Side-chain swaps in a minibinder against a SnoaL-like domain

An exposed phenylalanine sits on a strand of the SnoaL-like domain from Rhodobacterales, in a site where aromatic side chains lie among acidic and basic ones. This domain is the target of a 91-residue helical minibinder. All structures here are computed, and each change in binding reflects how a structure prediction model rates the mutant's interface, with nothing measured.

Target sequence: MTASAAEIYQAFLDEGSRMIMAGDFAAVARRMVYPQTMETSDGVLFYDDPSDMERAAASFRAFLATMGATDYHRLCVFAEIDADGTGIFGEHTTYIIRGGQFAVPPYRNRMWLRLDDGVWRGAGLAAAVSNHVCTILAPEQLRAARGLQA

Starting binder: NEELTLLFHKLSMRAIDKLRGKRTKKAWKELVEIAWQLGQAMEEADENPTEEVQKEIKKLKKKLIKHLKKNYGPYAGSPAYKDLIDFLKNN

A model of the two together, with the target as the first chain:
Amino acid sequence: MTASAAEIYQAFLDEGSRMIMAGDFAAVARRMVYPQTMETSDGVLFYDDPSDMERAAASFRAFLATMGATDYHRLCVFAEIDADGTGIFGEHTTYIIRGGQFAVPPYRNRMWLRLDDGVWRGAGLAAAVSNHVCTILAPEQLRAARGLQA
Amino acid sequence: NEELTLLFHKLSMRAIDKLRGKRTKKAWKELVEIAWQLGQAMEEADENPTEEVQKEIKKLKKKLIKHLKKNYGPYAGSPAYKDLIDFLKNN
Repeated sequence: MTASAAEIYQAFLDEGSRMIMAGDFAAVARRMVYPQTMETSDGVLFYDDPSDMERAAASFRAFLATMGATDYHRLCVFAEIDADGTGIFGEHTTYIIRGGQFAVPPYRNRMWLRLDDGVWRGAGLAAAVSNHVCTILAPEQLRAARGLQA
Repeated sequence: NEELTLLFHKLSMRAIDKLRGKRTKKAWKELVEIAWQLGQAMEEADENPTEEVQKEIKKLKKKLIKHLKKNYGPYAGSPAYKDLIDFLKNN
């Protein structure tokens, strides 16, 4: 059976969400392409190697904990595969939940995946909201990213 | 701007193996910065189209096209490169 682009995208989200909540940040980093970017309306962060991604995932997990998050779910809205079958682009909604309530308003993300030797890896992420609404970048990471940009 | 980001990402995916070199990675980061700034300016123009914002957009487009031709010339025949250049020229 062949998974659709949406099924591949959703499976990647689910595995990543589970790894983040479990604190397995090395596993998160191993499923990524380097270099890549993650961006919000506040700036762009560059991830040059797995250690950058590990630190980012750890910071994000800590941020979820400070919000009292009990659940971290992401739901694919759409995904489409490139003509040559090696890239997937899609959009999802992120839900951060604290005891049955949203810890922040749900927000949209766009993500790219790349097929490397039979493995789909994360190749980039963008959110069309500021970082204080979207928790992609921890505050110290955003300051470092702005320093690189500025 | 969502379309600009998508087009630039598609080109980046075609060039990713070249990003292992220190100079190539630096050039890519510079292009991402310019593209991000352009996207922000285009979004501001959608909300508040002043002459200053339109002038900045024009400047950033020229800067981005110049850097693309300088650093991504080997990809000029690819659909990803052509689509991005066409977007920047036609807006």

The phenylalanine is target F46, and binder helix 2 initially covers it with W28, K29 and V32. Binder K29 also forms a salt bridge with target D48, while binder W36 lies against target E39, D42, G43 and V44. Helix 1 rests on target F89 and W112, and its E2 and D17 pair with target R110 and R114, respectively. Each mutant is made from the running best, at first the starting binder, and compared with it.

H9Q/K29R ranks about the same as the starting binder and is not kept. In helix 1, H9 lies against target W112 and A123, whereas glutamine keeps the W112 contact and hydrogen-bonds to target T37. In helix 2, arginine reproduces the lysine's contact with target F46 and its salt bridge to D48. Binder T5 also gains a hydrogen bond to target E39, but the new bonds bring no net predicted benefit.

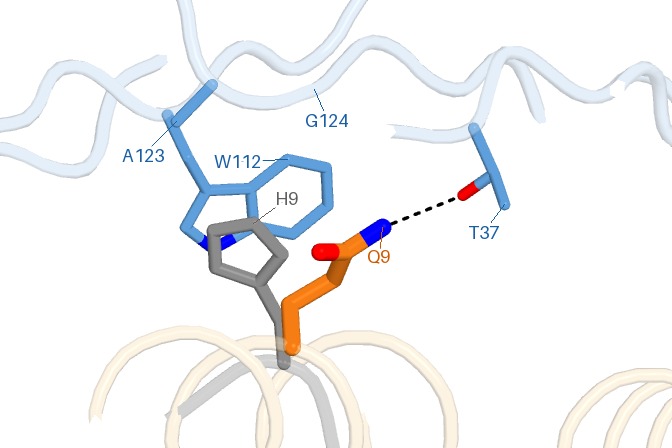
Binder swap H9Q, with the old side chain in gray, the new one in orange and target T37, W112, A123 and G124 in blue. Dashes in these pictures mark polar contacts in a single prediction; the discussion ignores those that don't recur across predictions.

E33V comes out ahead in the prediction and becomes the running best. The glutamate in helix 2 has no lasting contact with the target, while valine joins the binder residues around target F46. The gain plausibly comes from giving that aromatic ring another nonpolar neighbor in place of a charged one.

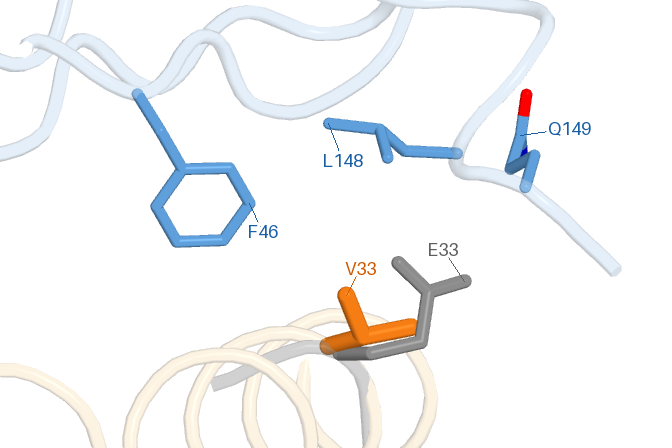
Binder swap E33V with target F46, L148 and Q149.

P74A leaves the modelled interface essentially unchanged and is dropped. Neither proline nor alanine at this loop position engages the target, which may explain why losing the rigid ring matters little.

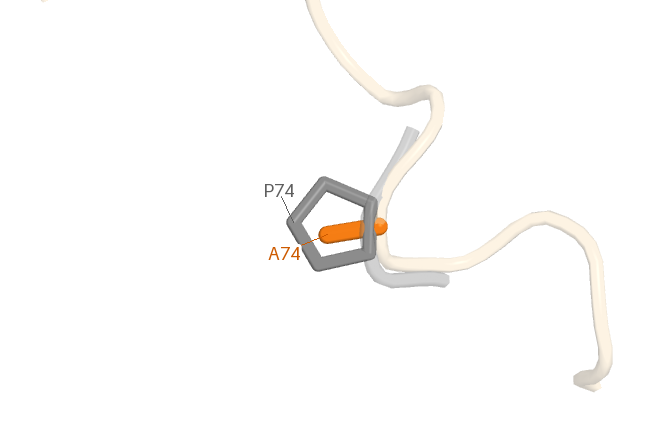
Binder swap P74A, with no target residue near enough to draw.

Y72F performs on a par with the running best in silico, so tyrosine stays. The swap removes a hydroxyl group in helix 3, where neither ring makes a steady target contact. Binder M13 loses its contact with target R114 at no apparent cost.

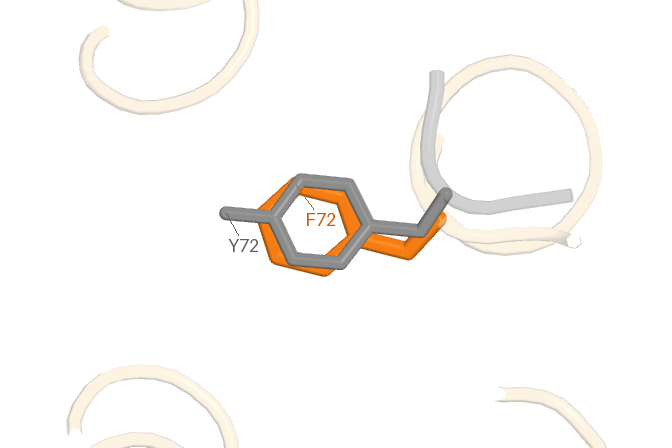
Binder swap Y72F, with no target residue within drawing range.

K29E is predicted to diminish binding sharply and is rejected. Glutamate still lies against target F46, but the lysine's salt bridge to target D48 gives way to two neighboring negative charges. Since the aromatic contact survives, and the earlier mutant with arginine here held level, charge reversal is the likely cause. New salt bridges from binder K25 to target D48 and from binder R14 to target D84 do not make up the loss.

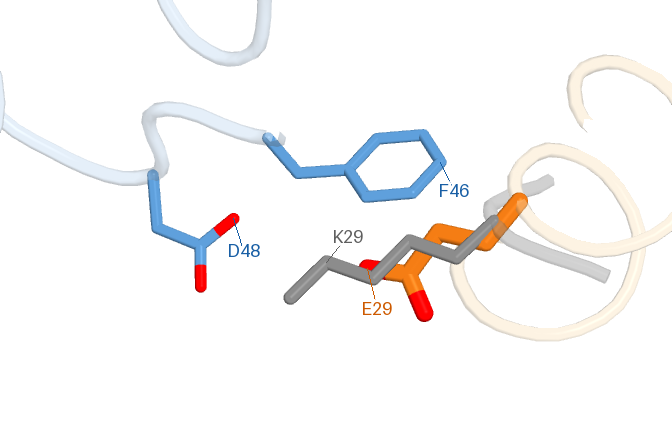
Binder swap K29E beside target F46 and D48.

With D17N, the ranking hardly moves, and the running best stands. The neutral amide gives up the helix 1 salt bridge to target R114 and finds no steady partner, while binder M13 and I16 lose touch with target R114 and P35, respectively. This ion pair appears dispensable, as surface salt bridges can be when water solvates the separate charges about as well.

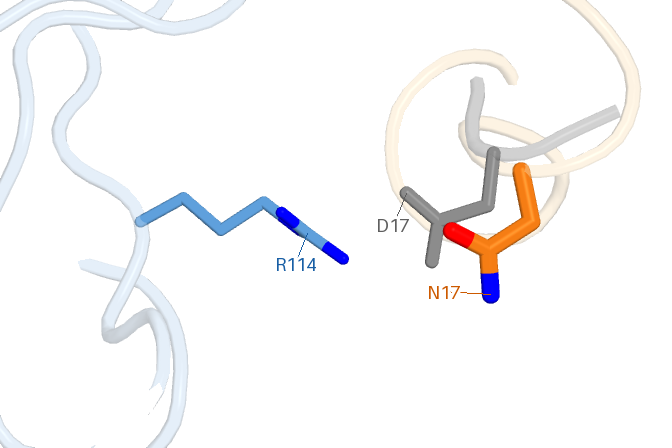
Binder swap D17N beside target R114.

D17H also ranks level with the running best and is set aside. Histidine replaces the salt bridge by resting against target R114 and hydrogen-bonding to it. An acid, an amide and an imidazole thus fare alike, suggesting that position 17 contributes little in this pose.

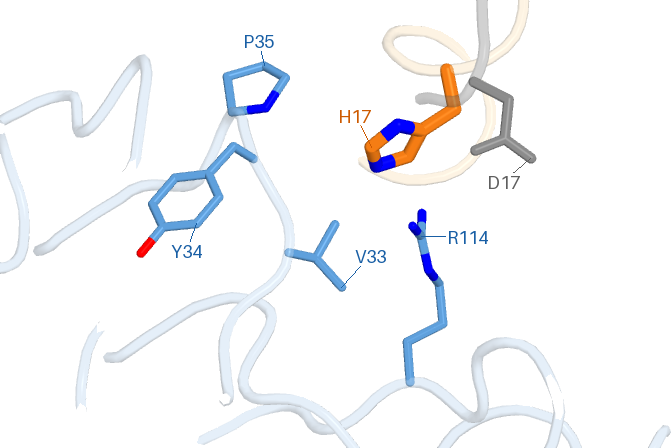
Binder swap D17H with target V33, Y34, P35 and R114.

E2K/V32E underperforms severely in silico and is discarded. The binder can no longer be placed reliably, so only the old contacts are informative. E2 in helix 1 pairs with target R108 and R110, which a lysine could repel. V32 in helix 2 nestles against target T37, V44 and F46, where a carboxylate would probably be costly to shield from water. Either swap, or both, could be responsible.

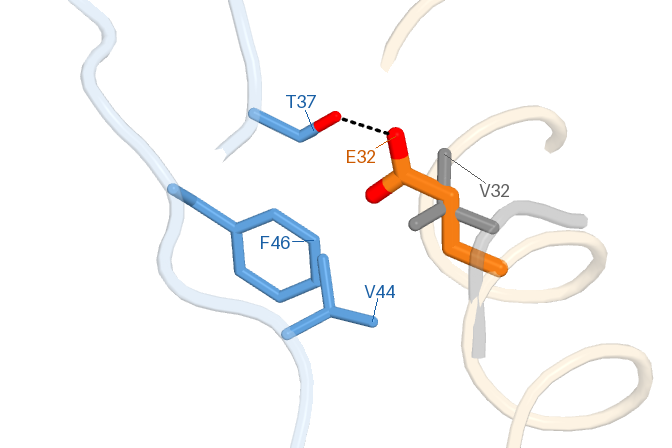
Binder swap V32E with target T37, V44 and F46.

H9S/Q40E ranks far worse and is not carried forward. Again the prediction settles on no dependable arrangement of the two chains. In the running best, H9 leans on target W112, and Q40 in helix 2 only grazes target S41. Serine may leave a gap where the histidine ring was, and glutamate may be unwelcome near target E39 and D42, but this mutant cannot separate the two effects.

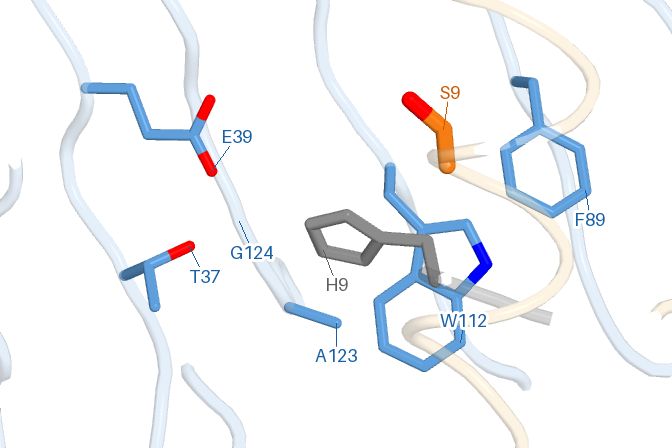
Binder swap H9S among target T37, E39, F89, W112, A123 and G124.

With A15L/L19A, the modelled interface improves, and both helix 1 swaps join E33V in the running best. Position 15 has no steady target contact before or after, and shortening L19 reduces its contact with target P35 to a light touch. Elsewhere, binder R14 gains a salt bridge to target D84. Redistributing bulk may let the helix settle more favorably, though the contacts at the swapped positions do not explain the gain and neither swap can take sole credit.

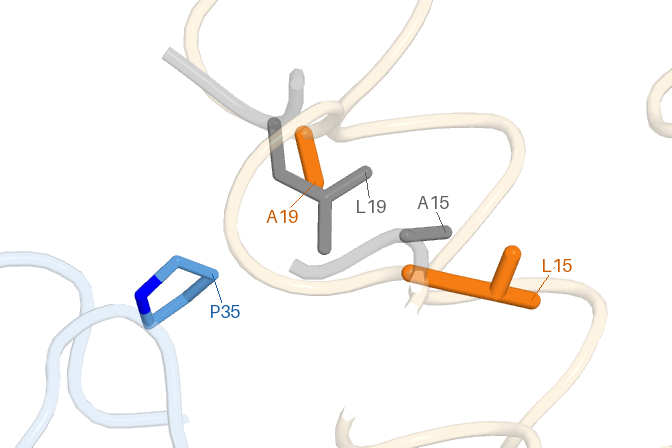
Binder swaps L19A and A15L with target P35.

I16Y/V33W comes out behind in the prediction, leaving the running best in place. Tyrosine in helix 1 meets the same target residues as isoleucine, V33 and P35, and tryptophan at binder position 33 meets target F46 as valine does. The larger rings find no new partners, so one or both may simply fit less well than the compact, branched side chains.

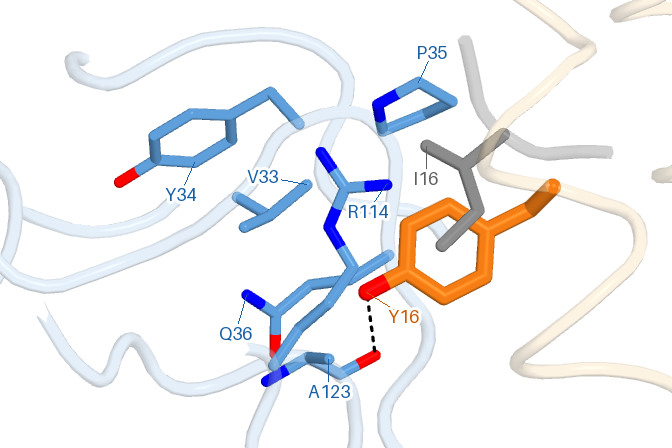
Binder swap I16Y with target V33, Y34, P35, Q36, R114 and A123.

K25Y ranks worse and is not retained. The lysine in helix 2 only brushes target D48, whereas tyrosine hydrogen-bonds to it and lies against both it and target P35. However, binder R14 loses its salt bridge to target D84, and binder W28 its contact with target Q36. These losses, or the removal of a positive charge near D48, may outweigh the closer local fit.

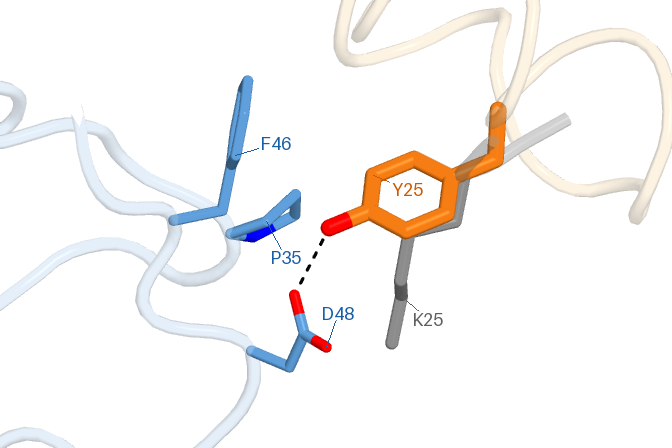
Binder swap K25Y with target P35, F46 and D48.

L7E outperforms the running best by a wide margin in silico and is carried forward. Neither leucine nor glutamate at this helix 1 position holds a contact with the target, but the binder shifts its pose. Binder L6 now reaches target F78 and R110, and binder H9 hydrogen-bonds to that arginine. Binder R14, I16 and W28 give up contacts with target D84, P35 and Q36, respectively. The benefit seems indirect: a charged side chain that prefers solvent may favor a different seating of the helix on the target strands.

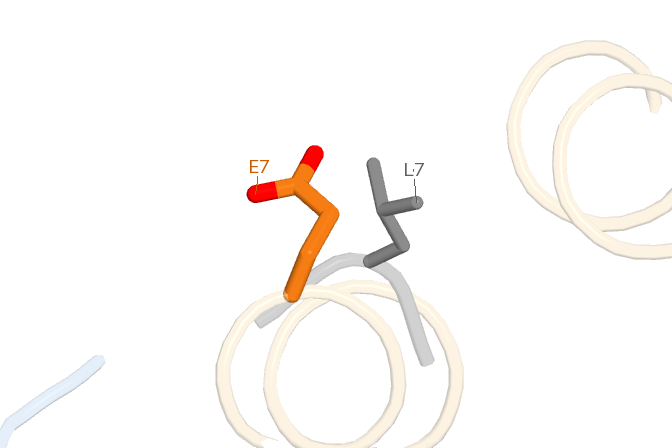
Binder swap L7E, with the old binder laid onto the new pose and no target residue close enough to draw.

K29R, now on its own, makes no appreciable difference to predicted binding, and lysine stays. Both side chains lie along target F46 and form a salt bridge with target D48. Taken with K29E, this suggests that the position calls for a long, positively charged side chain of either kind.

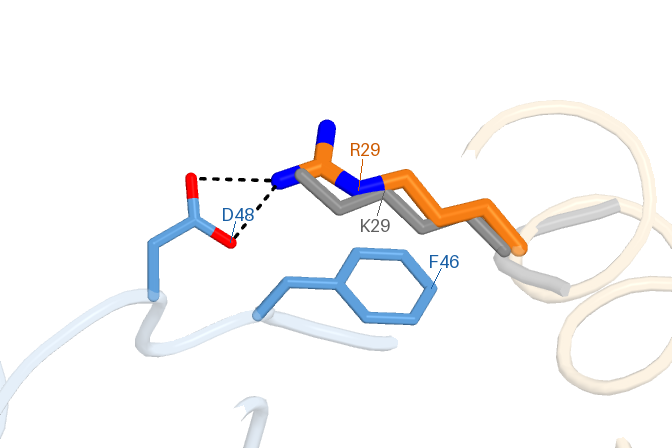
Binder swap K29R beside target F46 and D48.

L6V comes out even in the prediction and is not adopted. Leucine in helix 1 touches target F78, F89 and R110, while the shorter valine keeps only F89. Binder K10 gains a packing contact with target E80, which may compensate, or the leucine's extra reach may count for little.

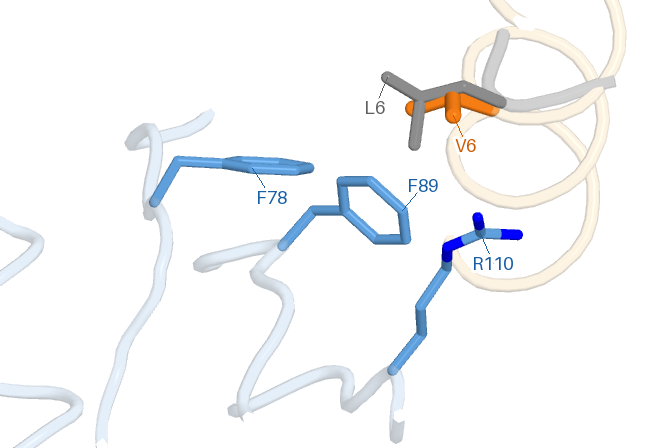
Binder swap L6V with target F78, F89 and R110.

The best design overall is L7E/A15L/L19A/E33V, which ranks far better than the starting binder and has a confidently predicted interface.

Final binder: NEELTLEFHKLSMRLIDKARGKRTKKAWKELVVIAWQLGQAMEEADENPTEEVQKEIKKLKKKLIKHLKKNYGPYAGSPAYKDLIDFLKNN

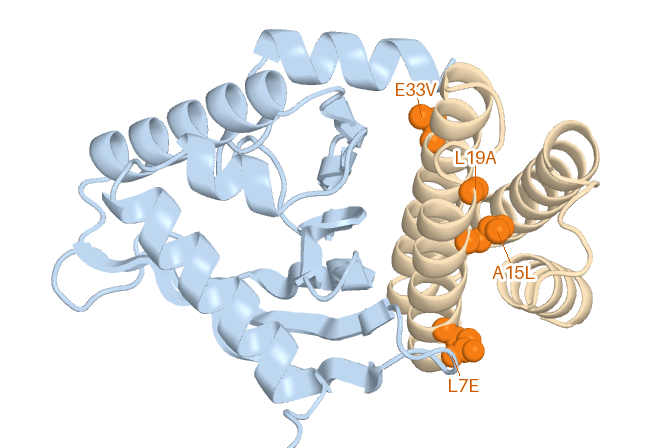
The whole final complex, with the target in pale blue, the binder in pale orange and the side chains that differ from the start as orange spheres.

Against this target, the predictions favor two helices that cover the exposed aromatic residues and pair with the charges around them. On binder helix 2, W28, V32 and V33 supply nonpolar surface around target F46, and lysine or arginine at position 29 touches that ring while reaching target D48. Binder W36 spans the turn around target D42 and hydrogen-bonds to the backbone of target T40, and binder E43 pairs with target R108.

On helix 1, L6, H9 and M13 cover target F89 and R110, with M13 extending to target W112. Binder K10, R14 and K18 meet target E80, D82 and D84, respectively, and R20 in the following loop hydrogen-bonds to the target backbone at P35 and A123. Many of these positions were never swapped, so their roles rest on the modelled structure alone. Leucine and valine serve equally at binder position 6, and position 17 accepts several polar side chains in the earlier pose. The predictions also favor glutamate at 7, and leucine at 15 together with alanine at 19, although these make little or no contact with the target.

The clearest thing to avoid is an acid at binder position 29, facing target D48. The predictions also disfavor tyrosine at 25 and the added aromatic bulk of I16Y/V33W. E2K/V32E and H9S/Q40E are strongly disfavored as pairs, so the cautious choice is to keep position 32 nonpolar, keep a side chain of about histidine's size at 9, and leave positions 2 and 40 as they are.